# Mutational analysis of a nanobody against a halobacterial response regulator

The target was a Halobacteria response regulator containing CheY-like receiver, AAA-type ATPase and DNA-binding domains.

Target sequence, possibly a single domain: MATSSIDEPRVLIVDDEEPIADLYQHHLSDSYDVRKGYGGEEALEKVDETVDVVLLDRRMPDLSGDEVLTRIRAKDFDCRVVMVTAVNPEADIVEMPFDDYLNKPVEKDTLLDAVAHQLTVRSTARRFRN

Starting nanobody, numbered sequentially along the chain: QVQLVESGGGVVQAGGSLRLSCAASGSDISLYNIAWYRQAPGNVRRLVAAIFRSNGITNYEDSVRGRFTISRDNAENTVSLQMNSLKPEDTAIYYCNVKTYAGRSAESEESWGQGTQVTVSS

Modelled complex:
């Protein structure tokens, strides 16, 4: 029995600024199954093993993106996390377990490229190596 | 698959400078997040500086901030680490590699090169 159907990759956008999250969804929806969380607590409710890439803002009033990242990594999810934020990286973040870091404002092509790249690397990392 | 080779190490007096180079072959270095790591005698390998593929944003460990500068040169297909105001504590083997986070199924240990030795004398 063939089970070769290909699921559309799922991207979770996390940003408490709803117009920004909506813009990113608009940019990505032609290519991906896009979900949105408008805050850190909502992100933790919506992230699960079906999410392939998380686009995560750092500065949010309820739960920071840094804390969300820590909690995502503490779970057994295999998602890629791209920080997308106006906050420049500081020394302490260099050791945190994100996969890429985009500084706002992010152009559409840069956003699409970052997501596509993470999906390629994720597939390679999940394959059995010989 | 990208191959990365480190060079530029040597012996220098404290306060001096060195420029390390990470040369890529087999692929464009601009496609990767690249980081410099170092391993001092008797210690684990630690991240020193990173440059991210998207937007070219850089990060540094506190102990090197303001003294080291990571940069990418797409024309030469290299990532460099300019090291100024060197201290004896900077003595280590320096490695460059694709940056991944610790919680993934890690790249195998065979992905690390031989590194380049930096020795800073008092």
């Amino acid at each position: 029995m063939a089970t070769s159907s290909i699921d559309e990759p799922r991207v979770l956008i996390v940003d408490d600024e709803e117009p920004i999250a909506d813009l990113y969804q608009h940019h990505l929806s032609d290519s991906y199954d896009v979900r949105k969380g408008y805050g850190g607590e909502e992100a933790l409710e919506k992230v699960d093993e079906t999410v392939d890439v998380v686009l995560l803002d750092r500065r949010m009033p309820d739960l920071s993106g840094d804390e969300v990242l820590t909690r995502i990594r503490a779970k057994d999810f295999d998602c890629r996390v791209v920080m997308v934020t106006a906050v420049n990286p500081e020394a302490d973040i260099v050791e945190m377990p994100f996969d890429d870091y985009l500084n706002k404002p992010v152009e559409k092509d840069t956003l699409l490229d970052a997501v596509a790249h993470q999906l390629t690397v994720r597939s390679t990392a999940r394959r059995f190596r010989n | 698959q990208v191959q990365l080779v480190e060079s530029g190490g040597g012996v220098v007096q404290a306060g001096g400078s060195l420029r390390l180079s990470c040369a890529a072959s087999g692929s464009d270095i601009s496609l990767y997040n690249i980081a410099w790591y170092r391993q001092a005698p008797g210690n684990v390998r630690r991240l020193v500086a990173a440059i991210f593929r998207s937007n070219g944003i850089t990060n540094y460990e506190d102990s090197v901030r303001g003294r080291f500068t990571i940069s990418r040169d797409n024309a030469e297909n290299t990532v460099s680490l300019q090291m100024n105001s060197l201290k004896p504590e900077d003595t280590a083997i320096y490695y460059c590699n694709v940056k991944t986070y610790a919680g993934r199924s890690a790249e195998s240990e065979e992905s690390w090169g031989q590194g380049t030795q930096v020795t800073v004398s008092s």

All structures and outcomes below were computational predictions, and none was tested experimentally.

## 1. Tyr101→Phe

Tyr101→Phe was predicted to leave the binder about as potent at binding the target as the starting design, which served as the first reference. In CDR3, binder Tyr101 had hydrogen-bonded to target Arg73 and packed against Arg73, Pro97 and Asp99. Phenylalanine, lacking the hydroxyl, lost the hydrogen bond and the Asp99 contact but kept the other packing, suggesting that the hydroxyl was dispensable. The mutation was not retained.

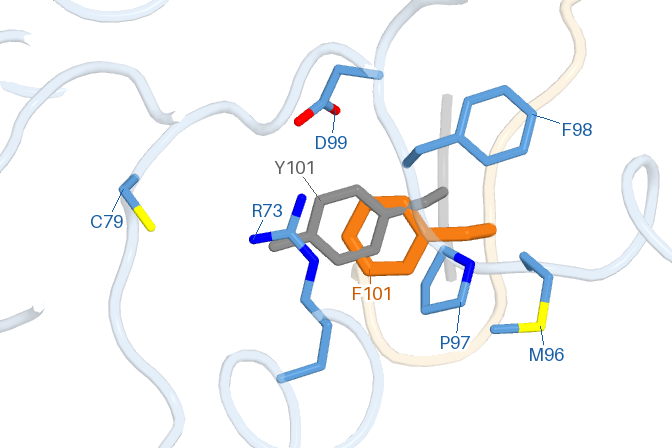
Tyr101→Phe, with the old side chain in gray, the new in orange, and target residues including Arg73, Pro97 and Asp99 in blue. These views use one predicted model apiece and draw its polar contacts as dashes; the discussion ignores those that don't recur across predictions.

## 2. Ile57→Phe + Thr58→Ile

The Ile57→Phe + Thr58→Ile mutant was expected to bind more weakly than the reference. In CDR2, Ile57 had rested against target Pro89, Tyr101, Leu102 and Asn103, while Thr58 only grazed Pro89. The mutant could not be placed reliably on the target, so its contacts were unknown. A phenyl ring may have been too bulky at position 57, but the mutations were not separated, and both were dropped.

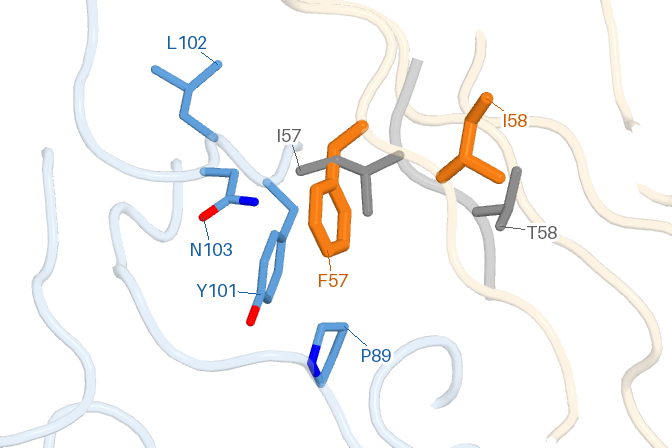
Ile57→Phe + Thr58→Ile beside target Pro89, Tyr101, Leu102 and Asn103.

## 3. Thr58→Val

When Thr58→Val was introduced into the reference, predicted binding was essentially unchanged. Exchanging the hydroxyl for a methyl group removed a marginal contact with target Pro89. The binder shifted, bringing its Ala50 against target Val94 and its Arg53 into a salt bridge with target Asp100, while losing some packing elsewhere. Position 58 appeared to contribute little directly, and threonine was kept.

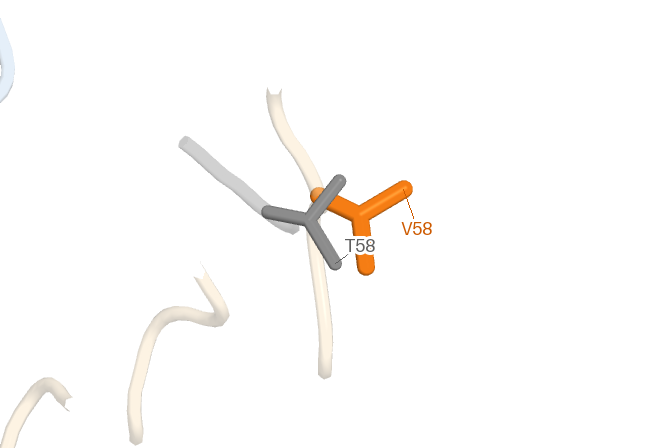
Thr58→Val, with no target residue near enough to be drawn.

## 4. Arg53→Lys + Ile57→Gln

The model suggested that Arg53→Lys + Ile57→Gln left affinity far lower than before. Binder Arg53 had formed a salt bridge with target Asp113 and lain against His117, and Ile57 had covered the patch around target Pro89 and Tyr101. No dependable binding geometry emerged for the mutant. Lysine preserved the charge but lacked the flat guanidinium group, and glutamine put a polar amide at a largely nonpolar site. Either could have caused the loss, and neither was retained.

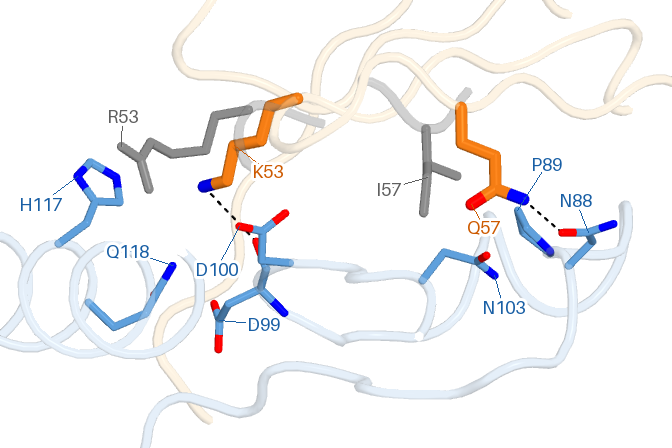
Arg53→Lys + Ile57→Gln with target residues including Pro89, Asp100, Asn103 and His117.

## 5. Ile57→Val

Introduced into the reference, Ile57→Val produced a gain in predicted binding. Valine, one carbon smaller, still met target Pro89, Tyr101 and Asn103, although it did not reach Leu102 in this model. No new contact explained the gain; a compact, branched side chain may simply have fitted more easily. This mutant became the reference.

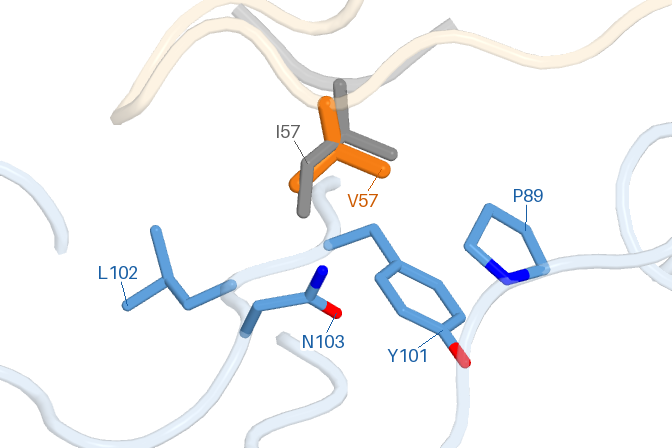
Ile57→Val beside target Pro89, Tyr101, Leu102 and Asn103.

## 6. Thr100→Leu + Ala102→Leu + Ser105→Gly

In the Thr100→Leu + Ala102→Leu + Ser105→Gly mutant, modelled binding was stronger than in the reference. None of the original CDR3 residues had made a consistent target contact. Binder Leu100 now packed against Val121, Ala125 and Phe128 on a target helix, while binder Leu102 met Ala125, Phe128 and Arg129 and hydrogen-bonded to Arg129 through its backbone. Gly105 formed a main-chain hydrogen bond with the backbone of target Arg73.

The binder also moved, gaining a hydrogen bond from its Tyr37 to target Glu95 and losing those from its Asn59 and Lys99 to the target backbone. Covering the nonpolar helix face with leucines was a plausible source of the gain, although no mutation was isolated. All three entered the reference.

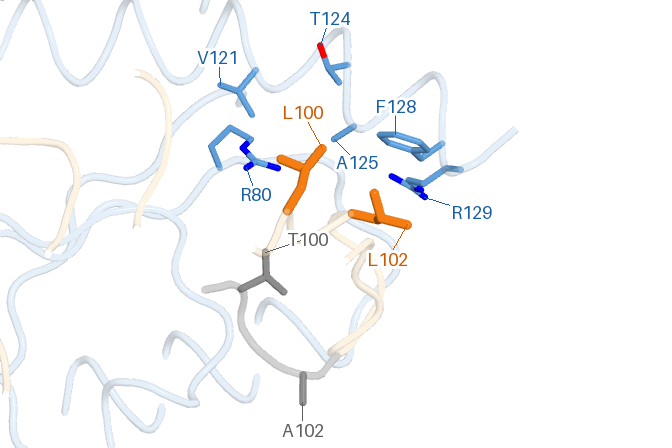
Thr100→Leu + Ala102→Leu near target Val121, Ala125, Phe128 and Arg129, with the old binder laid onto the new pose.

## 7. Leu102→Gly

Leu102→Gly was predicted to render the binder less potent at binding than the reference. The packing against target Ala125, Phe128 and Arg129 disappeared, as did the hydrogen bond to Arg129, and glycine only brushed Arg73, Arg80 and Asp99. Binder Leu100 also lost contact with target Phe128. This single change suggested that the leucine at 102 both covered the helix and steadied the surrounding loop. Leucine was kept.

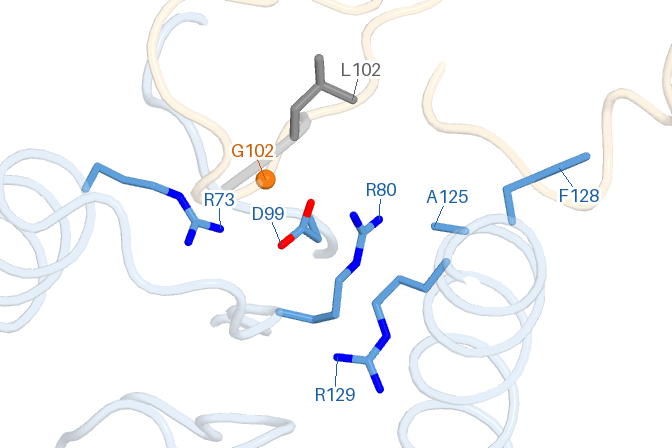
Leu102→Gly with target Arg73, Arg80, Asp99, Ala125, Phe128 and Arg129.

## 8. Val57→Ala + Thr58→Ile + Gly103→Glu

The Val57→Ala + Thr58→Ile + Gly103→Glu mutant was expected to bind far more weakly than the reference. Val57 had contacted target Pro89, Tyr101, Leu102 and Asn103, whereas alanine reached only Pro89 and Tyr101. Position 58 remained peripheral, and Glu103 found no stable partner where glycine had skimmed target Arg73 and Phe77. Both CDR3 leucines lost some helix packing. An underfilled site at 57 and a loop disturbed by losing glycine could each have contributed. The set was discarded.

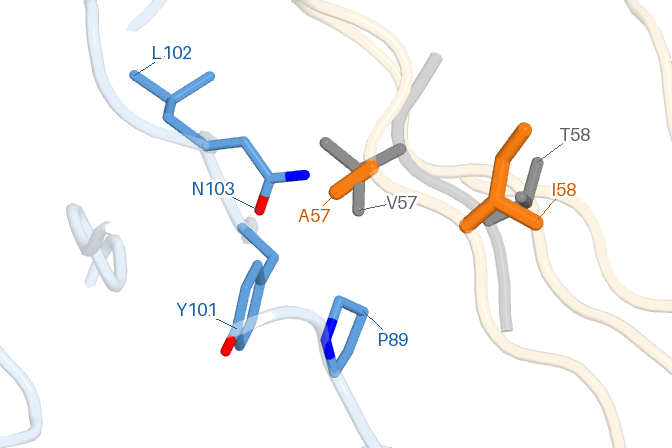
Val57→Ala + Thr58→Ile beside target Pro89, Tyr101, Leu102 and Asn103.

## 9. Leu31→Val + Val57→Leu + Asn59→Lys

When Leu31→Val + Val57→Leu + Asn59→Lys was introduced into the reference, computed binding was weakened. In CDR1, position 31 traded packing and a backbone hydrogen bond with target His117 for contact with Val121. Leu57, though larger than valine, lost target Leu102, and binder Phe52 lost target Pro89. Lys59 preserved the asparagine's interactions and added target Ala91. The losses may have outweighed that addition, and the reference was unchanged.

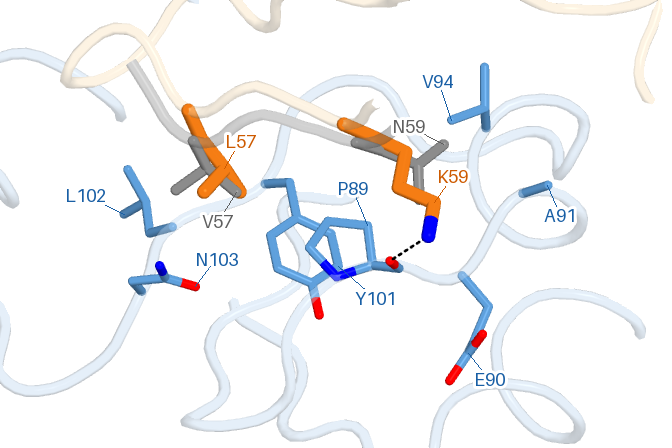
Val57→Leu + Asn59→Lys with target residues including Pro89, Ala91, Val94 and Leu102.

## 10. Asp28→Pro + Asn59→Phe

The model suggested that Asp28→Pro + Asn59→Phe left affinity higher than before. In CDR2, Phe59 gave up the asparagine's hydrogen bond to the backbone of target Pro89, but kept the packing against Pro89, Glu90 and Val94 and extended it to Ala91. A broad ring plausibly suited this mostly nonpolar surface. Position 28 had no persistent target contact before or after, although proline could have helped by stiffening CDR1. Both mutations were carried forward.

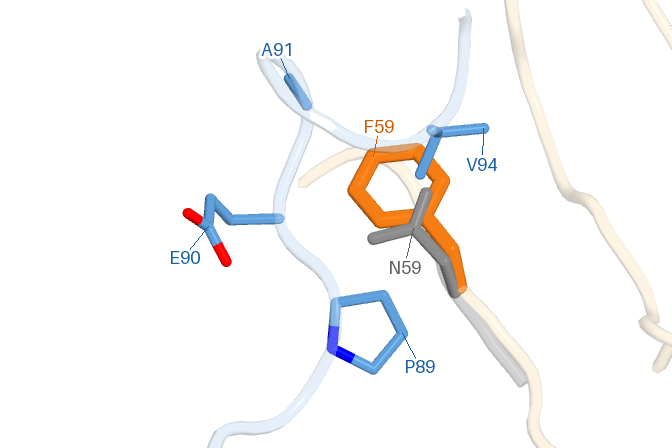
Asn59→Phe beside target Pro89, Glu90, Ala91 and Val94.

## 11. Leu100→Arg + Gly105→Glu

Introduced into the reference, Leu100→Arg + Gly105→Glu produced a loss in predicted binding. Binder Leu100 had leaned on target Phe128, whereas arginine made only glancing contact with Val121. Glu105 formed a salt bridge with target Arg129, but binder Leu102 lost its packing against Phe128 and Arg129. The new charge pair apparently did not compensate for reduced nonpolar contact along the helix. Neither mutation was retained.

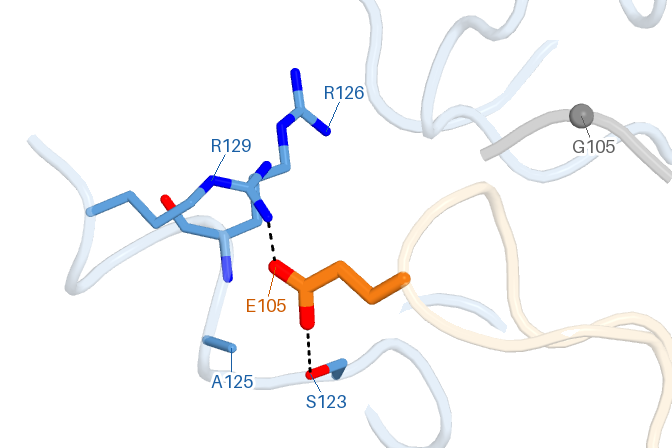
Gly105→Glu near target Ser123, Ala125, Arg126 and Arg129, with the old binder laid onto the new pose.

## 12. Leu31→Trp + Asn33→Met + Arg104→Phe

In the Leu31→Trp + Asn33→Met + Arg104→Phe mutant, modelled binding was weaker than in the reference. Trp31 made fuller contact with target Val121 and Thr124 than leucine had. Met33 touched target Phe98 but lost the asparagine's hydrogen bonds to the backbone of Phe98 and Asp99. Phe104 stayed against target Asp76 and Arg129 and removed a like-charge pairing with the latter, but gave up a salt bridge to Asp76 and hydrogen bonds to the backbone of Asp76 and Phe77. Trading these polar interactions for packing probably carried a net cost. The set was dropped.

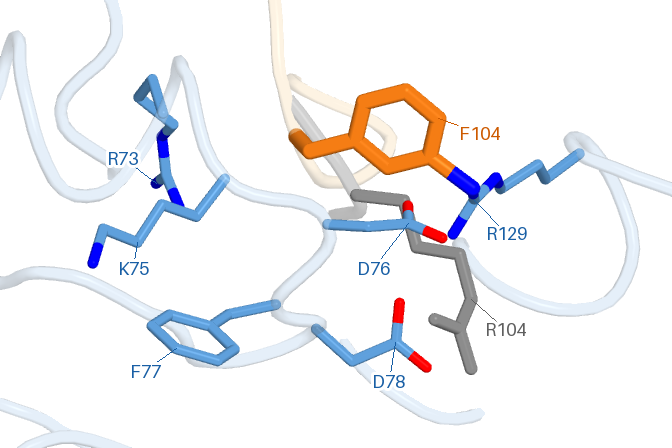
Arg104→Phe with target residues including Asp76, Phe77, Asp78 and Arg129.

## 13. Tyr101→Trp

Tyr101→Trp was predicted to leave the binder about as potent at binding as the reference. Tryptophan preserved the backbone hydrogen bond to target Arg80 and the packing against Pro97, and its larger ring also reached Met96. Together with the earlier phenylalanine mutant, this suggested that the site accepted different aromatic rings without rewarding extra size. Tyrosine was kept.

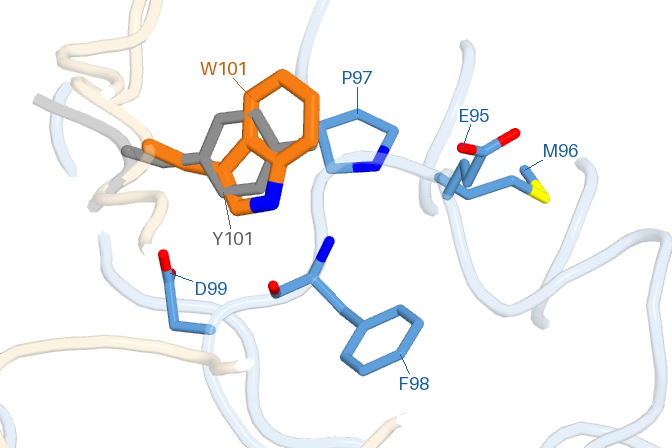
Tyr101→Trp beside the target segment from Glu95 to Asp99.

## 14. Val57→Ile + Phe59→Asn

The Val57→Ile + Phe59→Asn mutant was expected to bind far more weakly than the reference. Both mutations restored starting residues. Ile57 lost contact with target Leu102, and Asn59 regained its hydrogen bond to the backbone of target Pro89 but no longer packed against Pro89, Glu90 or Ala91. The result agreed with mutants 5 and 10 and suggested that close nonpolar fit mattered more here than that hydrogen bond. The reference was unchanged.

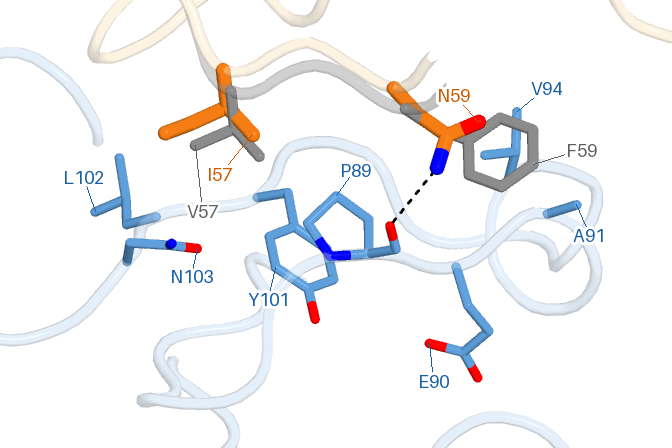
Val57→Ile + Phe59→Asn with target residues including Pro89, Glu90, Ala91, Val94 and Leu102.

## 15. Ser108→Ala

When Ser108→Ala was introduced into the reference, predicted binding was improved. Neither residue at this CDR3 position engaged the target consistently, so direct contacts did not explain the gain. Binder Leu100 gained packing against target Ala125, while binder Arg104 and Ala106 lost contact with target Asp78 and Pro97, respectively, perhaps reflecting an adjustment of the loop. The mutation was retained.

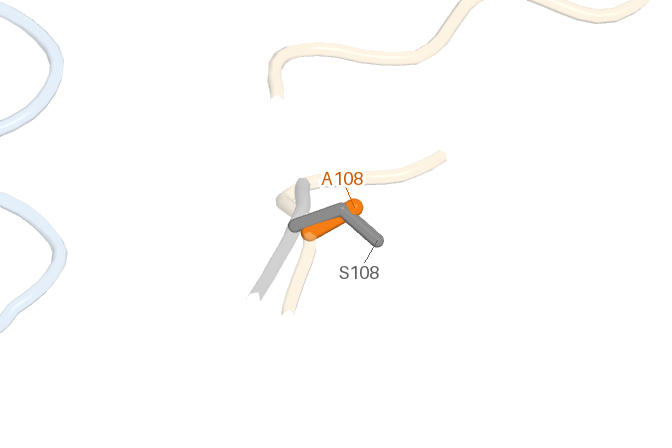
Ser108→Ala, with no target residue near enough to be drawn.

## Final design and interface preferences

The best design carried Asp28→Pro + Ile57→Val + Asn59→Phe + Thr100→Leu + Ala102→Leu + Ser105→Gly + Ser108→Ala. It was predicted to bind far better than the starting nanobody, with a confidently modelled interface.

Final sequence: QVQLVESGGGVVQAGGSLRLSCAASGSPISLYNIAWYRQAPGNVRRLVAAIFRSNGVTFYEDSVRGRFTISRDNAENTVSLQMNSLKPEDTAIYYCNVKLYLGRGAEAEESWGQGTQVTVSS

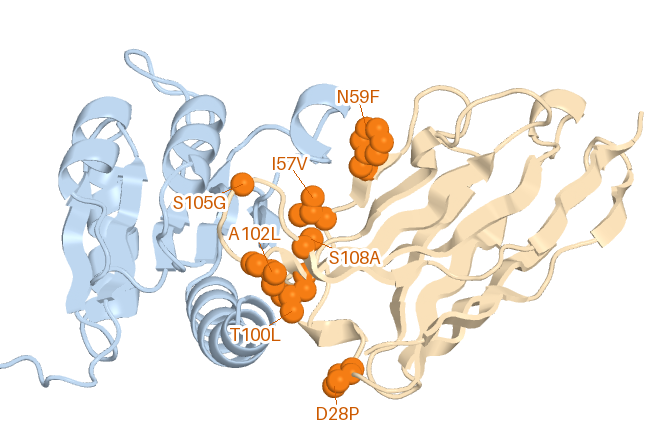
The final complex, with the target in pale blue, the binder in pale orange and side chains that differ from the start as orange spheres.

The predictions favored nonpolar coverage of two target surfaces. Around target Pro89, Val94 and Tyr101, they favored a compact valine at binder position 57 and phenylalanine at 59, alongside binder Phe52. On the target helix bearing Ala125 and Phe128, they favored leucines at binder positions 100 and 102, with the most direct evidence for 102. Binder position 101 accepted each aromatic residue tried against target Pro97, and alanine was preferred to serine at 108.

The favored designs also kept polar anchors: binder Asn33 to the backbone of target Phe98, Arg53 to target Asp113, and Ser54 to target Asp100. The predictions disfavored glycine at binder position 102. They also disfavored mutants with bulky, polar or very small residues at 57, new charges at 100, 103 or 105, or nonpolar replacements at 33 and 104, although those changes were examined only in combinations.